# Nanobody design against three-finger toxin 3FTx-2

The target was three-finger toxin 3FTx-2 from *Micrurus corallinus*.

Target sequence: ANTLFCDNSNVPSIRTRKRCLKNQKLCYKMTFFTPGFGWTQIKGCIHRCPESTPNEKYQCCSTDNCI

Starting nanobody, numbered sequentially along the chain: QVQLVESGGGLVQPGGSLRLSCAASGFTFSTIYETWVRQAPGKGPEWIATIDEDGRTAYADSTKGRFTISRDNAKNTLYLQMTSLKPEDTALYYCARLVFDERAGRHRFYRGPGTQVTVSS

Backbone model:
Amino acid sequence: ANTLFCDNSNVPSIRTRKRCLKNQKLCYKMTFFTPGFGWTQIKGCIHRCPESTPNEKYQCCSTDNCI
Amino acid sequence: QVQLVESGGGLVQPGGSLRLSCAASGFTFSTIYETWVRQAPGKGPEWIATIDEDGRTAYADSTKGRFTISRDNAKNTLYLQMTSLKPEDTALYYCARLVFDERAGRHRFYRGPGTQVTVSS
């Protein structure tokens, strides 16, 4: 079976990749603003791409390590 | 009700140690990561340490070798062990948690009110 792999480097200075669950067909990057911190981003596997809001921007793609 | 509550702060002499706790309650979401941040008077927030869902950790250079983040999943509690404390470590320390809310299909960020650490002679 085809298993999607995505970047999930969510801990600063640590680069990791994650084997997605069977129902997770997308890689995502979410960027959000935290007052005082500025912008933070997280990446990983996701089932459905959420809609972006002014404070939480999502980008999704469907191939290994695409984002 | 989702809640994060820090404890364990206080007054300590330079060179001393403290262990901070962050008790979480009411969370039904998948945790992406948990983190400690501090804010000194007149300064912006400073990231200290993060632990992810797989137990991987990272630390800010300002505290490397002196602070240790850990987690007890059975107690839903995050810890920060601080040693070799310096006056410049004086700050309000708070925990935060990034989660994925499956019902809403999106991420949520939560933080506690903080616990004060004062390092002074």

Every structure and binding effect described here was computed, not measured.

## 1. Tyr33→Phe and His107→Phe

Given Tyr33→Phe and His107→Phe in the nanobody, the model expected far weaker binding than for the starting baseline. In CDR3, Phe107 still lay against toxin Tyr28, Met30, Ile42 and Tyr58, but lost histidine's hydrogen bonds to the tyrosines. That may have been costly, although Phe33 in CDR1, which kept toxin Ile42 and added Asn10, could also have contributed.

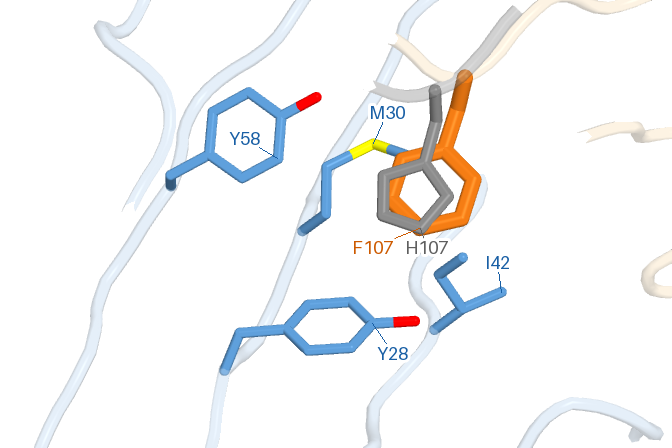
His107→Phe (old side chain gray, new orange) with toxin Tyr28, Met30, Ile42 and Tyr58 (blue). In every panel, a dashed line is a polar contact in that particular model; some don't hold up in repeat predictions, and the text doesn't count them.

## 2. Arg106→Thr

The main point about Arg106→Thr was that it greatly weakened the predicted interaction. This CDR3 arginine had formed a salt bridge with toxin Glu56, hydrogen-bonded to the Glu51 backbone and rested on Tyr58. Short, uncharged threonine probably could not substitute, though the candidate could not be placed reliably.

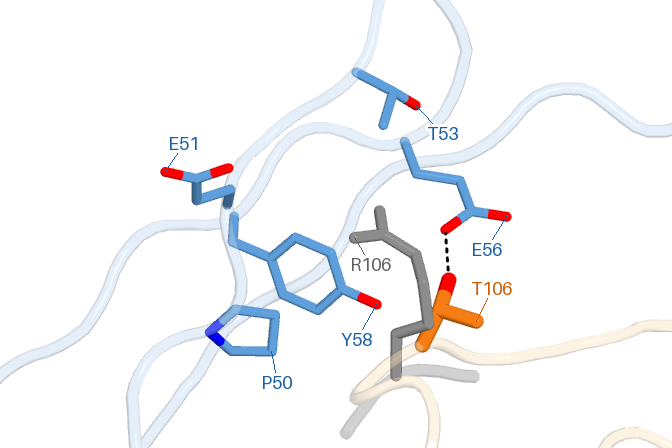
Arg106→Thr with toxin Glu51, Glu56 and Tyr58.

## 3. His107→Trp

According to the model, His107→Trp likely diminished binding severely. No dependable binding geometry emerged. The larger indole may not have fitted where histidine had hydrogen-bonded to toxin Tyr28 and Tyr58.

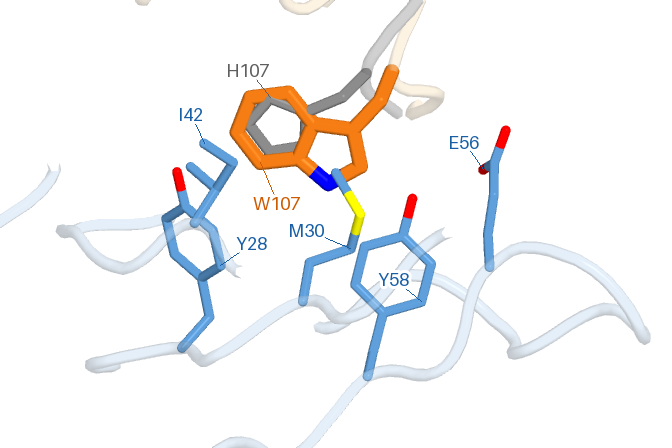
His107→Trp with toxin Tyr28, Met30, Ile42 and Tyr58.

## 4. Tyr33→Gln and Thr50→Ser

Tyr33→Gln with Thr50→Ser appeared to impair predicted binding. Gln33 exchanged packing on toxin Ile42 for a hydrogen bond to the Asn10 backbone, while Ser50 in CDR2 settled against toxin Val11. The nanobody's Arg106 also lost contact with toxin Glu51 and Tyr58. Neither mutation could be blamed alone.

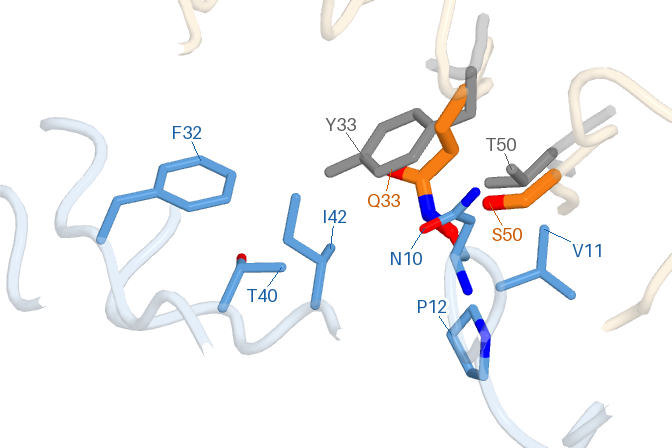
Tyr33→Gln and Thr50→Ser with toxin Asn10, Val11, Pro12 and Ile42.

## 5. Gly105→Val and Arg106→Ser

The candidate with Gly105→Val and Arg106→Ser was predicted to lose affinity. Val105 added packing against toxin Arg48 and Pro50, but Ser106 gave up arginine's bonds to toxin Glu51 and Glu56 and only grazed Tyr58. As with threonine, a small neutral side chain seemed a poor match for this acidic patch.

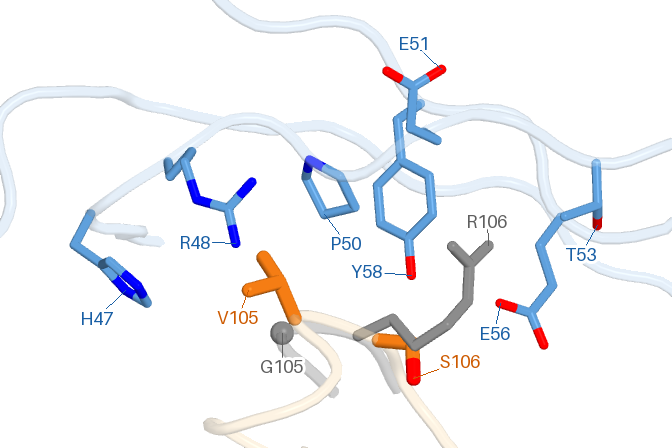
Gly105→Val and Arg106→Ser with toxin Arg48, Pro50, Glu51, Glu56 and Tyr58.

## 6. Asp52→Asn and Arg56→Lys

Given Asp52→Asn and Arg56→Lys, the model expected slightly improved binding, and both CDR2 mutations entered the baseline. Asn52 kept aspartate's contact with toxin Val11 and added a hydrogen bond to Asn10, perhaps because an amide can donate as well as accept. Lys56 only brushed toxin Ile14 and Thr16, where arginine had packed. Their separate contributions were unresolved.

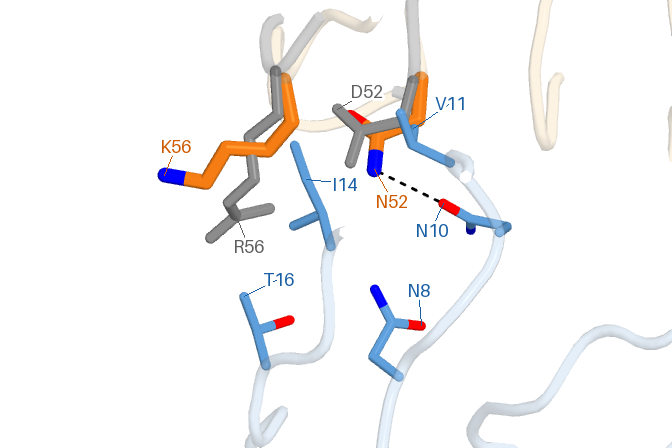
Asp52→Asn and Arg56→Lys with toxin Asn10, Val11, Ile14 and Thr16.

## 7. Gly105→Tyr and His107→Phe

The upshot of Gly105→Tyr with His107→Phe was a weaker predicted interaction than the new baseline's. Tyr105 reached toxin Ile46, Arg48 and Pro50 and hydrogen-bonded to the Arg48 backbone, whereas glycine had hardly made contact. Phe107 again lacked the hydrogen bonds to toxin Tyr28 and Tyr58, suggesting that ring packing alone was insufficient there.

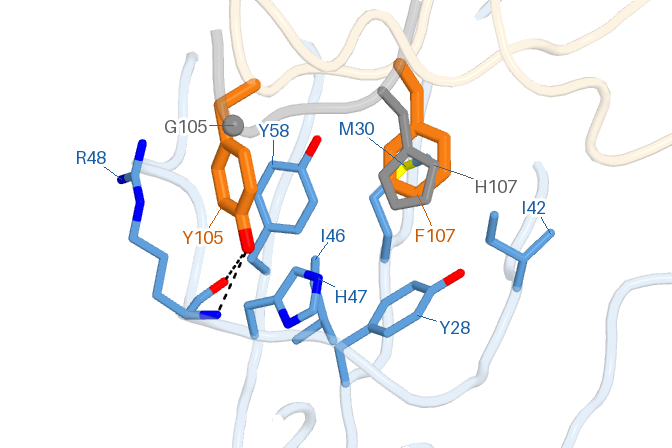
Gly105→Tyr and His107→Phe with toxin Tyr28, Ile46, Arg48 and Tyr58.

## 8. Tyr33→Leu

From what the model said, Tyr33→Leu likely had little effect on binding, so the baseline kept tyrosine. Leucine preserved contact with toxin Asn10 and added Ile42, while the nanobody's Asn52 lost its hydrogen bond to Asn10. Gains and losses may have cancelled, and an aromatic ring seemed dispensable here.

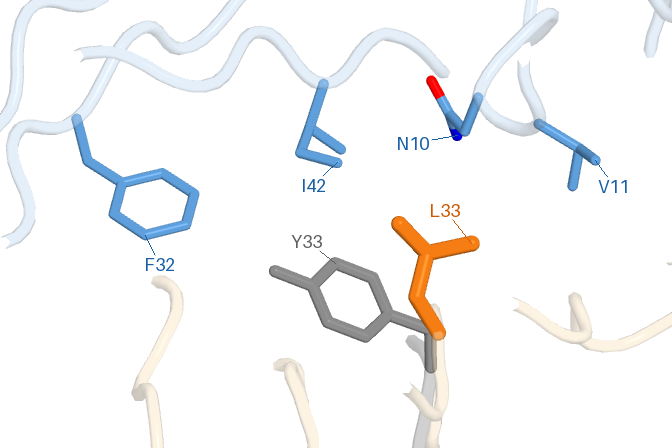
Tyr33→Leu with toxin Asn10, Val11, Phe32 and Ile42.

## 9. Ile32→Tyr and Asn52→Val

Ile32→Tyr with Asn52→Val appeared to impair modelled binding. The nanobody docked differently, with Tyr32 of CDR1 against toxin Asn10 and Ile42, and Val52 against toxin Val11 and Phe37. Valine could not supply asparagine's hydrogen bond to toxin Asn10, but the rearrangement obscured the cause.

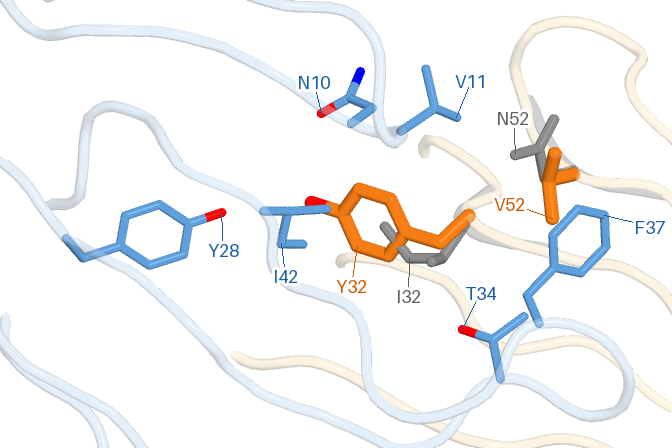
Ile32→Tyr and Asn52→Val, with the old nanobody overlaid on the new pose, beside toxin Asn10, Val11, Phe37 and Ile42.

## 10. Phe100→Tyr and Gly105→Val

The candidate with Phe100→Tyr and Gly105→Val was predicted to gain affinity and became the baseline. Tyr100 kept the ring contact with toxin Ile46 and, with its added hydroxyl available, hydrogen-bonded to His47. Val105 packed against toxin Arg48 and Pro50, where glycine had offered almost nothing.

Elsewhere, nanobody Asp54 gained a salt bridge to toxin Lys18, and nanobody Glu102 a hydrogen bond to toxin Asn23. Together the gains apparently outweighed the loss of Arg106's bonds to toxin Glu51 and Glu56.

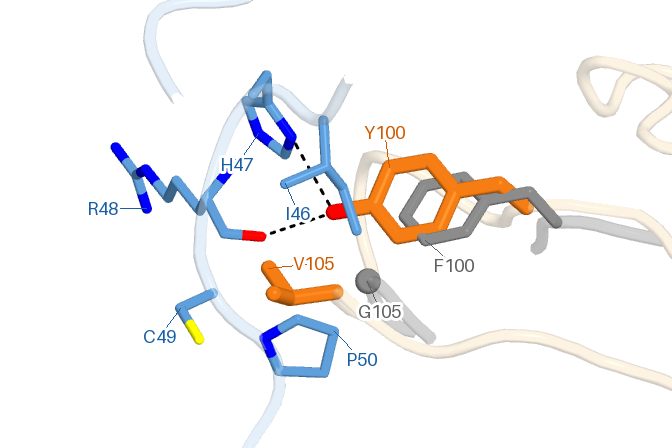
Phe100→Tyr and Gly105→Val with toxin Ile46, His47, Arg48 and Pro50.

## 11. Lys56→Arg and Tyr100→Phe

Given Lys56→Arg and Tyr100→Phe, the model expected greatly diminished binding. Both restored starting residues. Phe100 retained toxin Ile46 but lost His47, and Arg56 leaned on toxin Thr16 instead of Ile14. The recently gained bonds to toxin Lys18 and Asn23 disappeared too. This was consistent with a valuable Tyr100 hydroxyl, without isolating it.

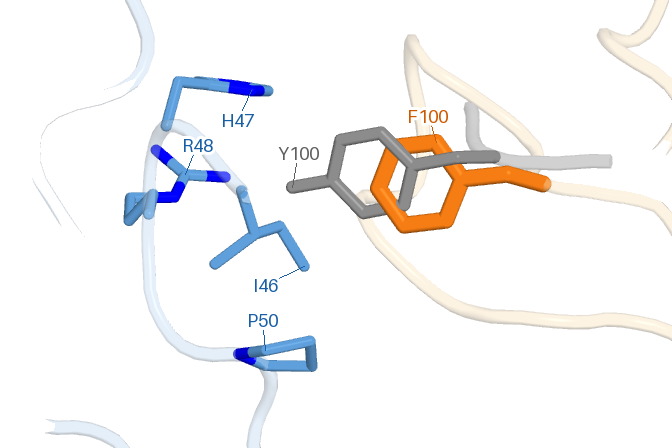
Tyr100→Phe with toxin Ile46, His47, Arg48 and Pro50.

## 12. Glu53→Tyr and Tyr100→Met

The main point about Glu53→Tyr with Tyr100→Met was that the predicted interaction weakened sharply. Glu53 in CDR2 had formed a salt bridge with toxin Lys18 and hydrogen bonds with Asn8 and Asn10. In an altered pose, Tyr53 met toxin Ile42 instead, and Met100 scarcely reached toxin Ile46. Losing polar anchors in both loops may have let the nanobody shift.

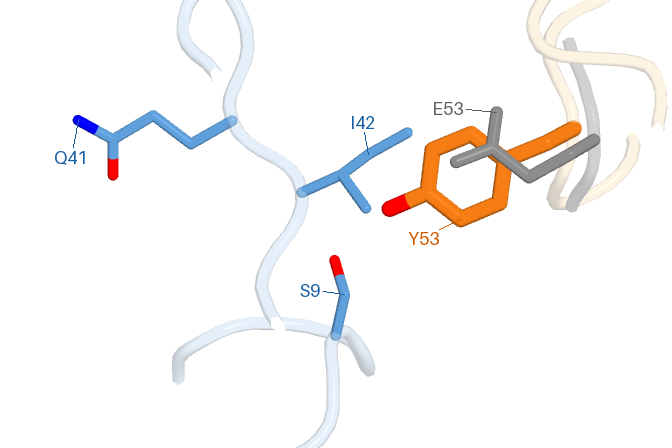
Glu53→Tyr, with the old nanobody overlaid on the new pose, beside toxin Ser9, Gln41 and Ile42.

## 13. Thr50→Glu and Glu53→Gln

According to the model, Thr50→Glu with Glu53→Gln likely reduced binding by a wide margin. Neutral Gln53 lost the salt bridge to toxin Lys18 and the hydrogen bonds to Asn8 and Asn10. Glu50 pressed closer to toxin Asn10 and Val11 than threonine had, but formed no salt bridge. The placement of the negative charge therefore seemed to matter.

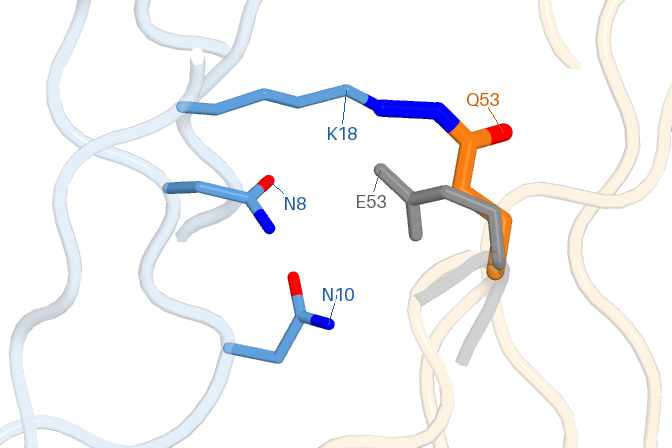
Glu53→Gln with toxin Asn8, Asn10 and Lys18.

## 14. Lys56→Leu and Val105→Trp

The candidate with Lys56→Leu and Val105→Trp was expected to lose affinity. Leu56 loosened contact with toxin Ile14, and bulky Trp105 kept toxin Arg48 but traded Pro50 for His47. This possibly disturbed the nanobody's Tyr100, which lost its hydrogen bond to that histidine. Restored bonds from Arg106 to toxin Glu51 and Glu56 did not compensate.

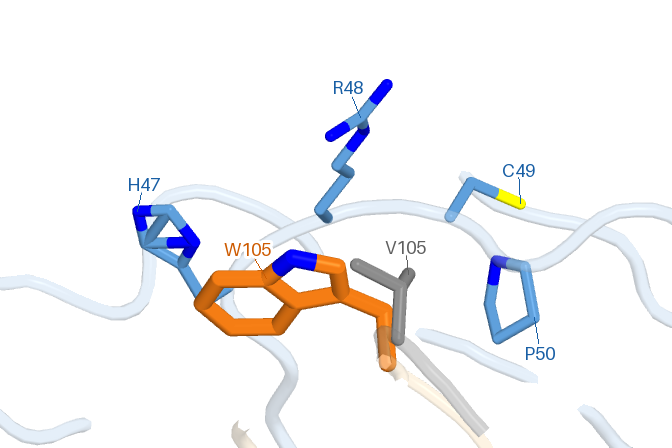
Val105→Trp with toxin His47, Arg48 and Pro50.

## 15. Ile32→Tyr and Leu98→Val

Ile32→Tyr with Leu98→Val appeared to impair predicted binding badly. In the baseline, Ile32 had rested on toxin Asn10, while Leu98 in CDR3 had only skimmed toxin Met30 and Ile42. The new complex was too uncertain for contacts to explain the result, though both candidates carrying Tyr32 had failed to keep a dependable baseline pose.

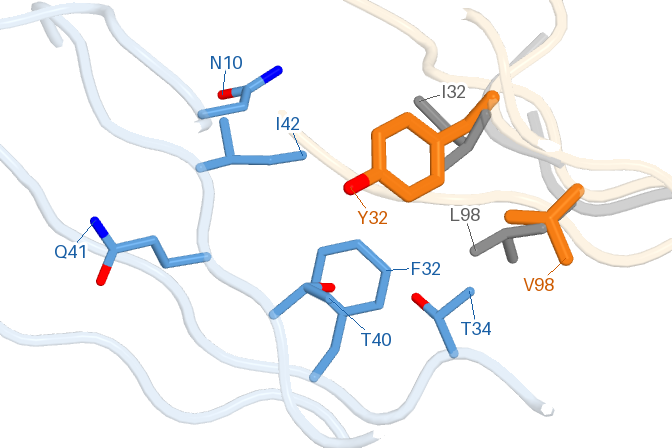
Ile32→Tyr and Leu98→Val, with the old nanobody overlaid on the new pose, beside toxin Asn10, Phe32 and Ile42.

## 16. Thr57→Trp

Given Thr57→Trp, the model expected improved binding, and the mutation was kept. Like threonine, this CDR2 tryptophan made only glancing contact with toxin Val11 and Ile14, so its own contacts did not explain the gain. The effect may have been indirect: nanobody Thr50 now packed on toxin Val11, and Arg106 regained its salt bridge to toxin Glu56.

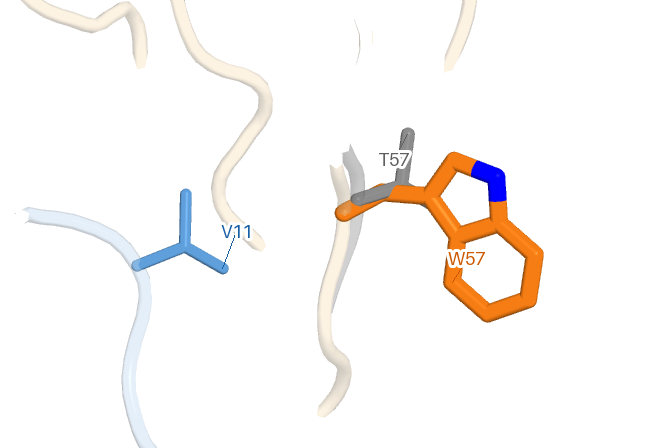
Thr57→Trp with toxin Val11.

## What the predictions favored

The best design carried Asp52→Asn, Arg56→Lys, Thr57→Trp, Phe100→Tyr and Gly105→Val. It was predicted to bind far better than the starting nanobody, with a confidently modelled interface.

Final sequence: QVQLVESGGGLVQPGGSLRLSCAASGFTFSTIYETWVRQAPGKGPEWIATINEDGKWAYADSTKGRFTISRDNAKNTLYLQMTSLKPEDTALYYCARLVYDERAVRHRFYRGPGTQVTVSS

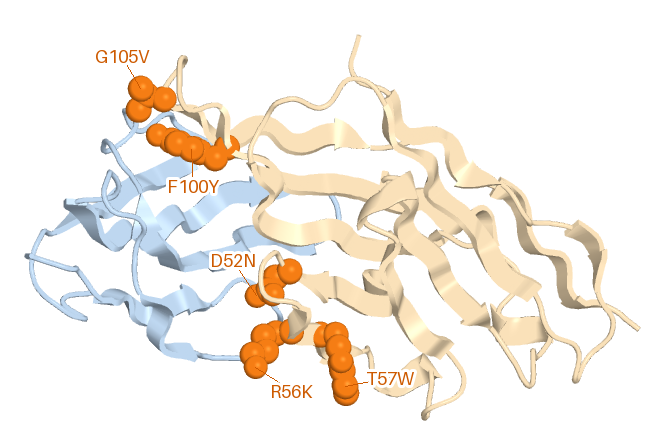
The final complex, with the toxin pale blue, the nanobody pale orange and side chains that differ from the start as orange spheres.

In CDR3, the predictions favored rings that also formed hydrogen bonds: His107 against toxin Tyr28 and Tyr58, and Tyr100 against toxin Ile46 and His47. The better designs combined these with compact, hydrophobic Val105 on toxin Arg48 and Pro50, and long, positive Arg106 near toxin Glu56.

In CDR2, they favored acidic Glu53 and Asp54 facing toxin Lys18, the Asn52 amide at toxin Asn10 together with Lys56 near toxin Ile14, and tryptophan at position 57. In CDR1, Ile32 and Tyr33 covered toxin Asn10, with leucine tolerated at 33. Framework Val37, Pro45 and Trp47 supplied nonpolar contacts around toxin Phe37 and Pro12 but were never varied.

The predictions disfavored phenylalanine or tryptophan at nanobody position 107 and small neutral residues at 106. On the evidence of paired mutations only, they also argued against removing the charge at 53 or the hydroxyl at 100, and against large aromatics at 32 or 105.